Biochemist: How does a nanobody grip a site where greasy side chains lie among acidic groups, asparagines and exposed loop backbone? The target is an LVIVD repeat-containing protein from Flavobacteriaceae.

Its sequence is: MKKPTYKVILLLMTLLLNACIWNTVDDDIIEPGFQQPQQYEAVTMLISEFENSTALLPAEPITETGKIYVKDGFLFINRPNKGFHVFDNSNPSAPVNLAFLKVLGSSDLSIKNEVLYINNATDLIAVKPNFANNTIEITKRISNTFPELAPPNNCCYHNTPANEIIINWILTE

The starting nanobody is: QLQLVESGGGLVQAGGSMRLSCAASRNIRVFIVGWHRQAPGKQRELVAKIFRSWTEYADSVKGRFTISRDNTKNTVYLQMNSLKVEDTAVYYCAARDLASGQSYWGQGTQVTVSS

Co-folded model of the target and the binder:
């Protein structure tokens, strides 16, 4: 009885060791990239060009829309990662498209004392528009306030060089 | 279509004051409205412009001229103080529609500053 029991215990220990080895080397390392190509690719630019890219442009047609903001007779409509459509809203039944405020990697805006506070990819910027001159002034930039711009559903990865910044994610193909 | 009618020009002595008015034929809420001037033999130049509360001035008139608007009357004013002989010109009201980019001009009003 003892000798057969000892042989059975040794056999079971050997099987357990093999099972542990298999579980340790399994497919946890081989994640979704094998099953599915990346749906989105990062759009990047040099940080120096990015920091100078904010501008007040002529009115643009509304296409893709994000959040809507109403303040002080203005209506702002986010175009995700591109900026904000700016409307005159002094008559709420007949808003008029006035301009496009280009802010790359933007999705959100708040307004205090005629200053716009906007996420500019990883940075927080304070912007004072001047519609009489069709210009803007960035009065403050706080770098690295927000995490790197994430892809939709966290589907995708980009190894971003230190001198570059992600400003958008676009469909591959 | 927008029509612009200037008034308030005339003869004034140097150091004096004058106010120009620009009456618009309809609501100007989406227009940049401004004053330009043209002296004899010179090119027309921007003097001042306004959109809502935003204003801009030529360097030659800063501190002396003030642009303002009355939304209830669809009227834009240019208050000109400490006038100089070199301010002598025909003053034109102009408006640009921010939505369309279309520009409109008034007929002009003469301002003459005598020494």
């Amino acid at each position: 009885m003892k000798k057969p029991t000892y042989k059975v215990i040794l056999l079971l220990m050997t099987l357990l060791l093999n099972a542990c080895i298999w579980n340790t080397v399994d497919d946890d390392i081989i994640e979704p990239g094998f099953q599915q190509p990346q749906q989105y690719e990062a759009v990047t630019m040099l940080i120096s060009e990015f920091e100078n890219s904010t501008a007040l442009l002529p009115a643009e047609p509304i296409t893709e829309t994000g959040k809507i903001y109403v303040k002080d007779g203005f209506l702002f409509i986010n175009r995700p990662n591109k900026g904000f459509h700016v409307f005159d809203n002094s008559n709420p039944s007949a808003p008029v498209n006035l301009a496009f405020l280009k802010v790359l990697g933007s999705s959100d805006l708040s307004i205090k004392n005629e200053v716009l506070y906007i996420n500019n990819a990883t940075d927080l910027i304070a912007v004072k528009p001047n519609f009489a001159n069709n210009t803007i002034e960035i009065t403050k930039r706080i770098s690295n306030t927000f995490p790197e711009l994430a892809p939709p559903n966290n589907c995708c990865y980009h190894n971003t060089p230190a001198n570059e910044i992600i400003i958008n994610w676009i469909l591959t193909e | 279509q927008l029509q612009l009618v200037e008034s308030g020009g005339g003869l004034v002595q140097a150091g004096g004051s004058m106010r120009l008015s620009c009456a618009a034929s309809r609501n100007i809420r989406v227009f940049i409205v401004g004053w330009h001037r043209q002296a004899p033999g010179k090119q027309r130049e921007l003097v001042a412009k306004i959109f809502r509360s935003w204003t801009e001035y030529a360097d030659s008139v800063k501190g002396r001229f003030t642009i303002s608007r009355d939304n209830t009357k669809n009227t834009v004013y240019l208050q000109m103080n400490s006038l100089k002989v070199e301010d002598t010109a025909v003053y034109y009201c102009a408006a640009r529609d921010l939505a369309s980019g279309q520009s409109y001009w008034g007929q002009g009003t003469q301002v003459t500053v005598s020494s």

Structural biologist: It has to cover the hydrophobic surface while finding partners for the polar groups it buries. All structures and outcomes here are computed predictions, not experimental measurements. Numbering runs sequentially along each chain, without an antibody scheme, and each mutant is compared with the parent sequence, the best design so far.

Biochemist: What does E to D at position 56, in CDR2, do?

Structural biologist: It is predicted to be beneficial and joins the parent sequence. Glutamate hydrogen-bonds to target N130 and N133; the shorter aspartate keeps only N133, while the binder's T55 backbone picks up N130. Binder K49 loses its hydrogen bond to N133, but the loop may sit more comfortably overall.

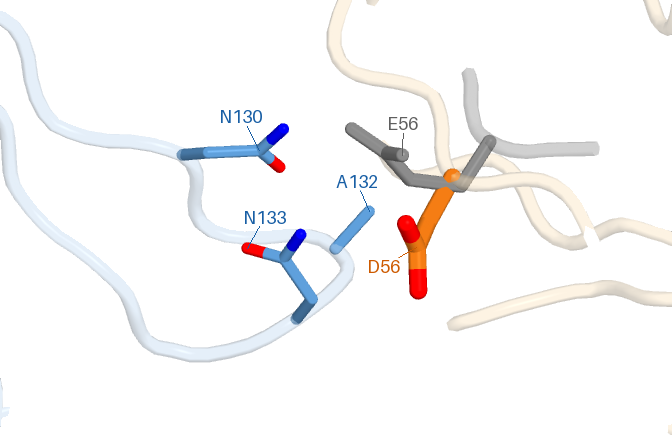
E to D at position 56, with the old side chain gray, the new one orange, and target N130, A132 and N133 blue. Here and below, any dashes link polar atoms that lie close in one sampled model; the text counts only contacts that most of the models share.

Biochemist: And T to S at position 55 with L to F at position 98?

Structural biologist: That mutant is predicted to be deleterious. In the parent sequence, T55 bonds through its backbone, and L98 in CDR3 rests against the target's own L98. The mutant has no reliable placement; phenylalanine may fit poorly, but neither swap can be singled out.

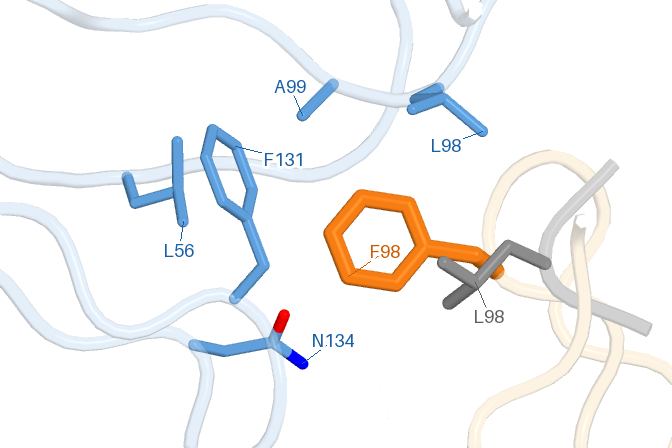
L to F at position 98, near target L98 and F131.

Biochemist: What about I to P at position 50 with R to H at position 52?

Structural biologist: The prediction is strongly deleterious, with no dependable binding geometry. Binder I50 only grazes target A132, but R52 hydrogen-bonds to the target's D72 and G73 backbone, lies against F74 and forms a salt bridge with D88. Histidine probably lacks the reach and charge for this, and proline may distort the backbone.

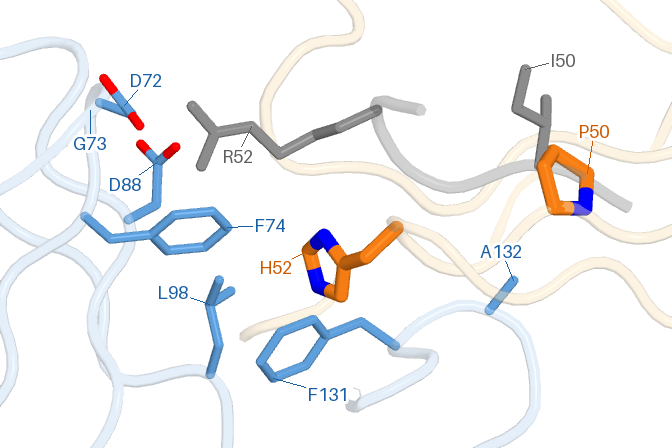
R to H at position 52 and I to P at position 50, with target D72, G73, F74, D88 and A132.

Biochemist: How does K to Y at position 49 fare?

Structural biologist: It is predicted to be strongly deleterious. Lysine hydrogen-bonds to the backbone of target A132 and leans on A132 and N133. No convincing complex emerges with tyrosine, perhaps because a rigid ring cannot approach that loop as a flexible amine can.

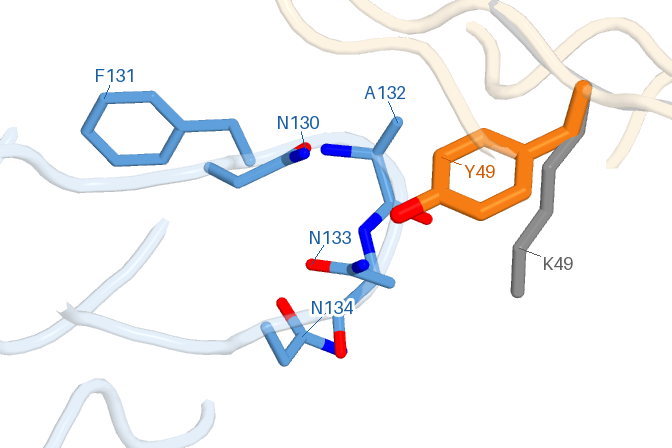
K to Y at position 49, beside target A132 and N133.

Biochemist: And W to S at position 54?

Structural biologist: That swap is predicted to be neutral, so tryptophan stays. It covers target F74, N130 and F131 and bonds to the P129 backbone, whereas serine touches N130, F131 and A132 and bonds to the F131 backbone. Binder V30, K49 and F51 each lose some packing, which the new contacts may offset.

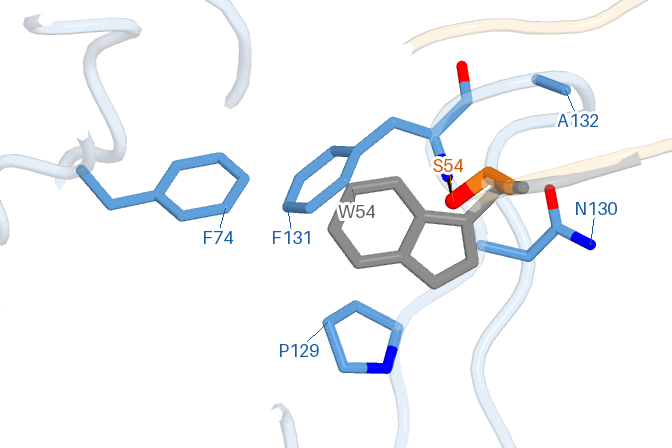
W to S at position 54, with target F74, P129, N130, F131 and A132.

Biochemist: What comes of D to T at position 56 plus A to L at position 99?

Structural biologist: Together they are predicted to be strongly deleterious, leaving the docking uncertain. Binder D56 bonds to target N133, while A99 only brushes target V96 and N97. Either a disturbed hydrogen bond or added bulk in CDR3 could be responsible.

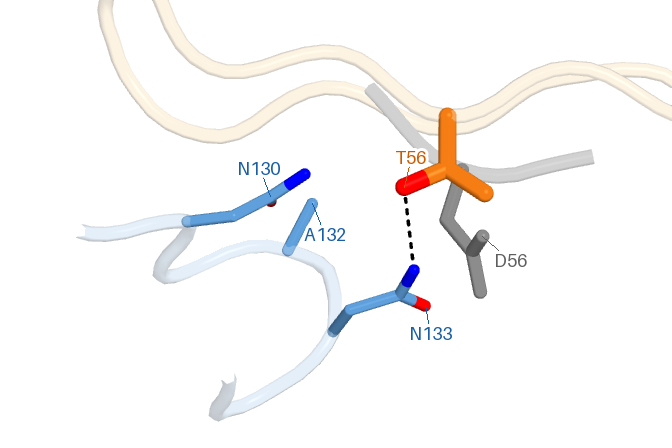
D to T at position 56, near target N130, A132 and N133.

Biochemist: In CDR1, what about R to S at position 29?

Structural biologist: It is predicted to be deleterious. Arginine forms a salt bridge with target D88, which a short, uncharged serine cannot replace. That is a plausible cause, although the mutant cannot be placed with confidence.

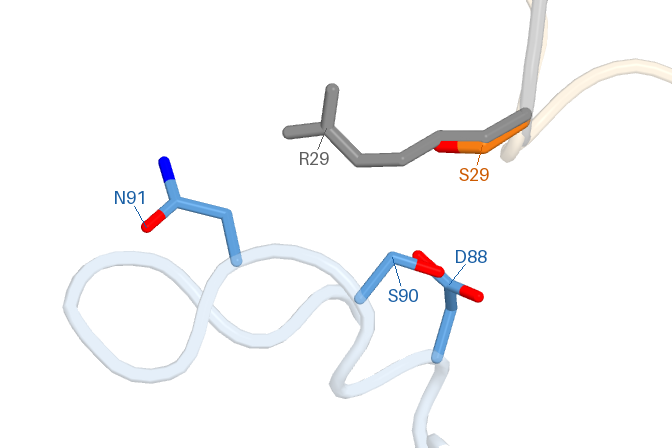
R to S at position 29, with target D88, S90 and N91.

Biochemist: And V to R at position 30 with Q to E at position 102?

Structural biologist: This mutant is predicted to be beneficial, and both swaps carry forward. Valine sits against target D88, V96 and L98. Arginine keeps V96, bonds to the A94 backbone and takes over the D88 salt bridge from binder R29. Position 102 makes no lasting contact before or after, so R30 is the likelier contributor, though it is not isolated.

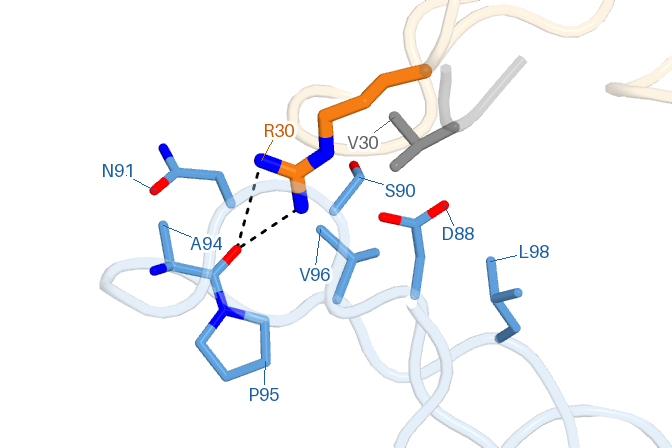
V to R at position 30, with target D88, A94, V96 and L98.

Biochemist: What happens with R to I at position 29 and R to N at position 30?

Structural biologist: The pair is predicted to be strongly deleterious, with no trustworthy arrangement. Binder R29 now rests on target S90, while R30 pairs with D88. Removing both arginines presumably leaves CDR1 without a counter-charge for that aspartate.

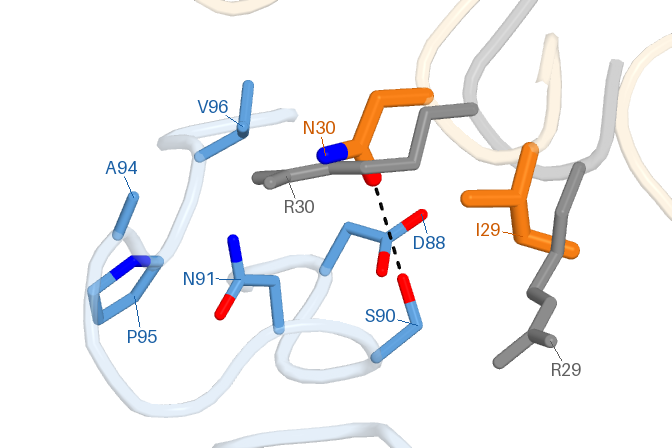
R to I at position 29 and R to N at position 30, near target D88, S90 and A94.

Biochemist: How about F to V at position 51 with T to I at position 55?

Structural biologist: The predicted effect is strongly deleterious, and the binding mode is unresolved. Binder F51 nestles against target L98, F131 and A132, a hydrophobic patch that valine may underfill. Isoleucine could also unsettle the backbone bond to target N130.

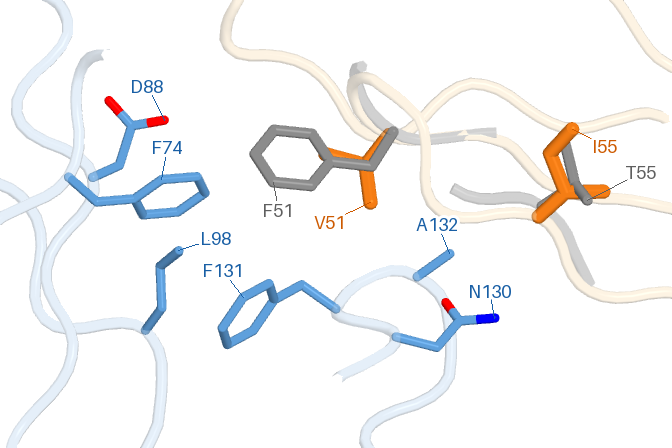
F to V at position 51 and T to I at position 55, with target L98, N130, F131 and A132.

Biochemist: And R to S at position 52, alone?

Structural biologist: It is predicted to be strongly deleterious, yielding no credible complex. Here the loss belongs to one position. Serine seems unable to bridge the target's D72 and G73 backbone, F74 ring and D88 carboxylate as the long, charged arginine does.

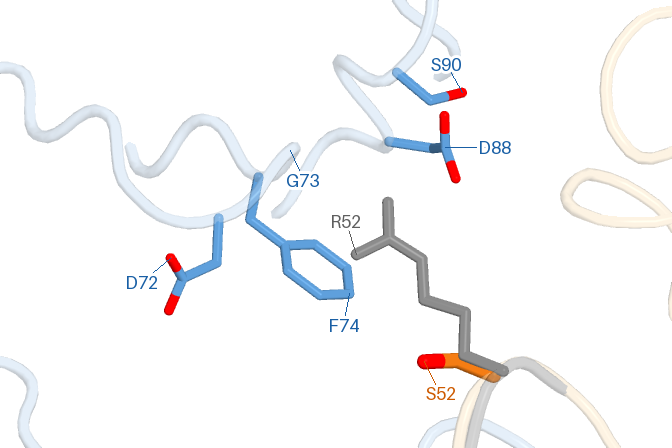
R to S at position 52, with target D72, G73, F74 and D88.

Biochemist: What about W to V at position 54 with T to M at position 55?

Structural biologist: That combination is predicted to be strongly deleterious, without a settled orientation. In the parent sequence these residues engage target F74 and P129 through F131. Since serine is tolerated at 54, losing the ring alone is an unlikely explanation; valine's branching or the methionine may disturb the loop.

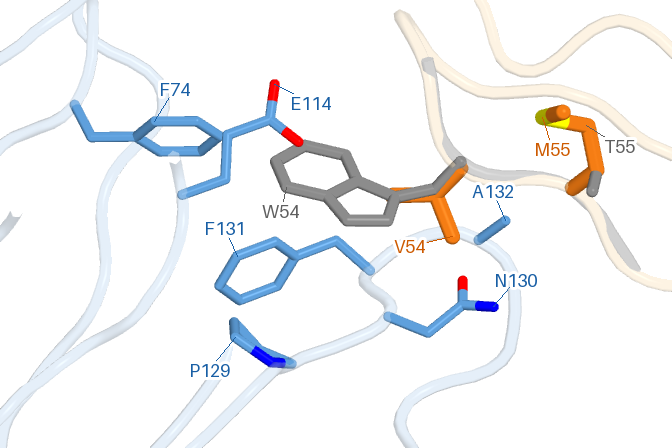
W to V at position 54 and T to M at position 55, near target F74, P129, N130 and F131.

Biochemist: And K to E at position 49 with R to N at position 52?

Structural biologist: The prediction is strongly deleterious, with no reliable fit. The binder gives up the amine that bonds to target A132 and the arginine that pairs with D88. Losing R52 might suffice, so glutamate's share is unclear.

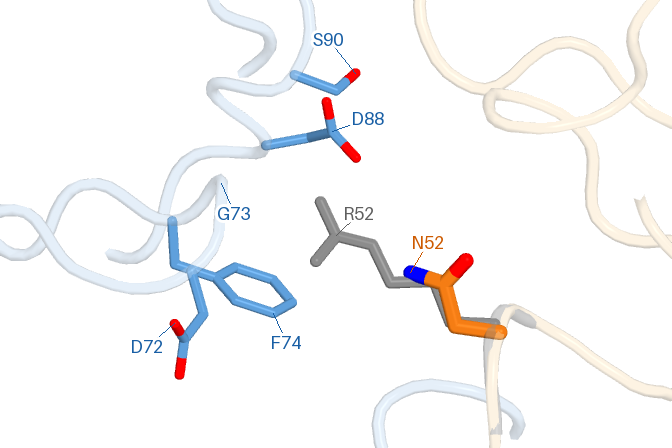
R to N at position 52, with target D72, G73, F74 and D88.

Biochemist: What do F to Y at position 51 and S to R at position 53 do?

Structural biologist: They are predicted to be strongly beneficial, and both enter the parent sequence. Tyrosine preserves the ring's contacts with target L98, F131 and A132 and adds a hydrogen bond to D88. At 53, serine's hydrogen bond to target E114 becomes a salt bridge with added packing. Both appear to suit these acidic groups, and the credit cannot be divided.

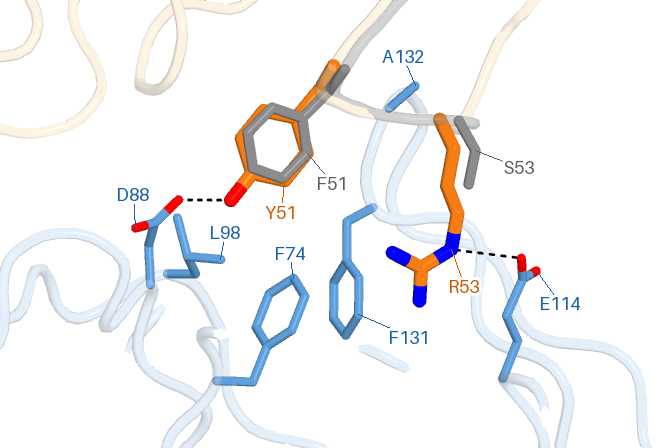
F to Y at position 51 and S to R at position 53, with target D88, L98, E114 and F131.

Biochemist: How about Y to N at position 51 with R to N at position 52?

Structural biologist: This mutant is predicted to be strongly deleterious and cannot be positioned reliably. Both original residues reach target D88 while covering hydrophobic surface. Asparagines are probably too short and polar to do the same.

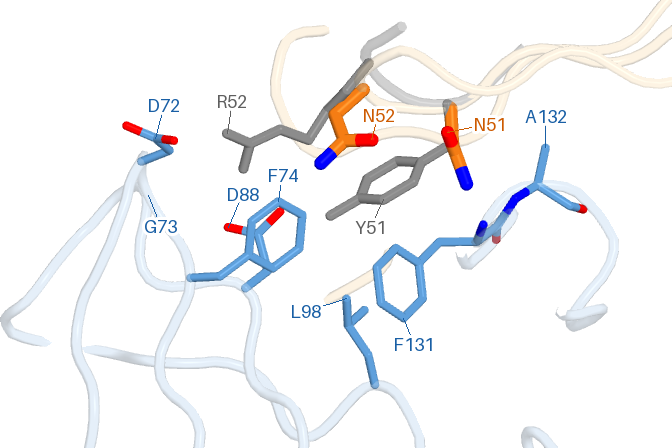
Y to N at position 51 and R to N at position 52, with target F74, D88, L98 and F131.

Biochemist: And R to S at position 52 with W to M at position 54?

Structural biologist: These swaps are predicted to be strongly deleterious. Serine holds none of arginine's contacts. Methionine still lies against target F74, N130 and F131, but lacks tryptophan's bond to the P129 backbone. Given the earlier single swap, the missing arginine could explain most of this.

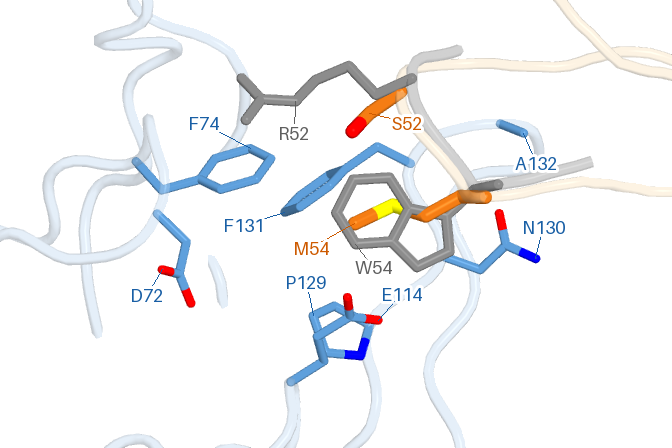
R to S at position 52 and W to M at position 54, with target D72, F74, P129 and F131.

Biochemist: What does A to V at position 99 do?

Structural biologist: It is predicted to be deleterious. Valine presses against target V96, which alanine only skims. Binder R30 trades its packing on D88 for hydrogen bonds to the target's D88 backbone and S90, and W54 gains contact with target A132. These contacts do not explain the decline.

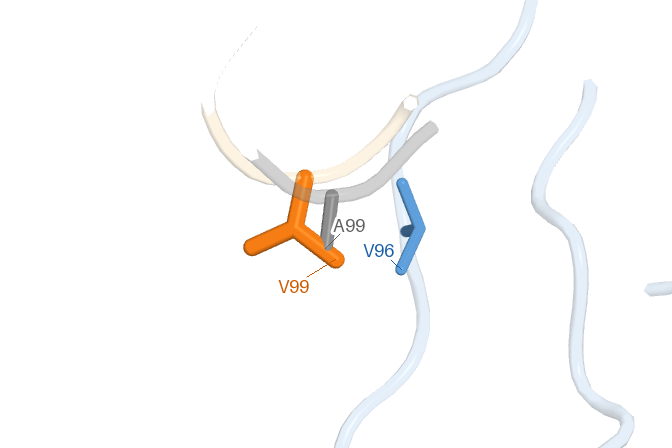
A to V at position 99, beside target V96.

Biochemist: Which design comes out ahead overall?

Structural biologist: The one carrying R30, Y51, R53, D56 and E102, which is predicted to be far better than the start, with a confidently modelled interface.

Its sequence is: QLQLVESGGGLVQAGGSMRLSCAASRNIRRFIVGWHRQAPGKQRELVAKIYRRWTDYADSVKGRFTISRDNTKNTVYLQMNSLKVEDTAVYYCAARDLASGESYWGQGTQVTVSS

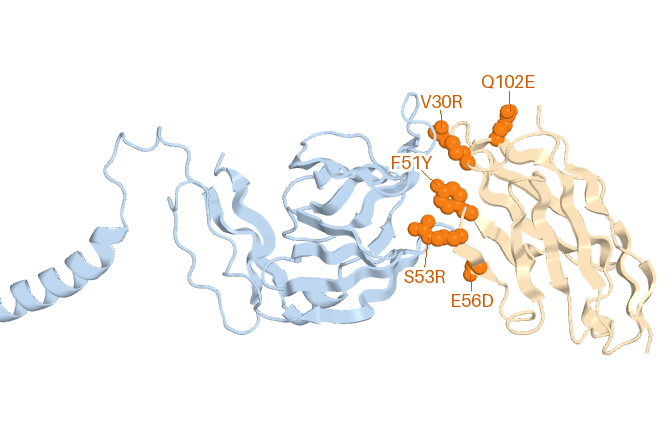
The whole final complex, with the target pale blue, the binder pale orange and side chains that differ from the start as orange spheres.

Biochemist: So what does this target want from a binder?

Structural biologist: The predictions favor an interface led by CDR2. Target D88 is met by arginines at binder positions 30 and 52 and a tyrosine at 51, whose ring also covers the hydrophobic patch. Arginine at 53 pairs with target E114. Binder K49, the T55 backbone and a short acid at 56 hold the target's N130 to N133 stretch, while binder L98 adds hydrophobic contact. Position 54 accepts tryptophan or serine.

The predictions disfavor replacing R52, putting tyrosine at 49, stripping positive charge from CDR1 and enlarging A99. Shrinking 51 or changing 55 also looks risky, though that evidence comes only from paired swaps.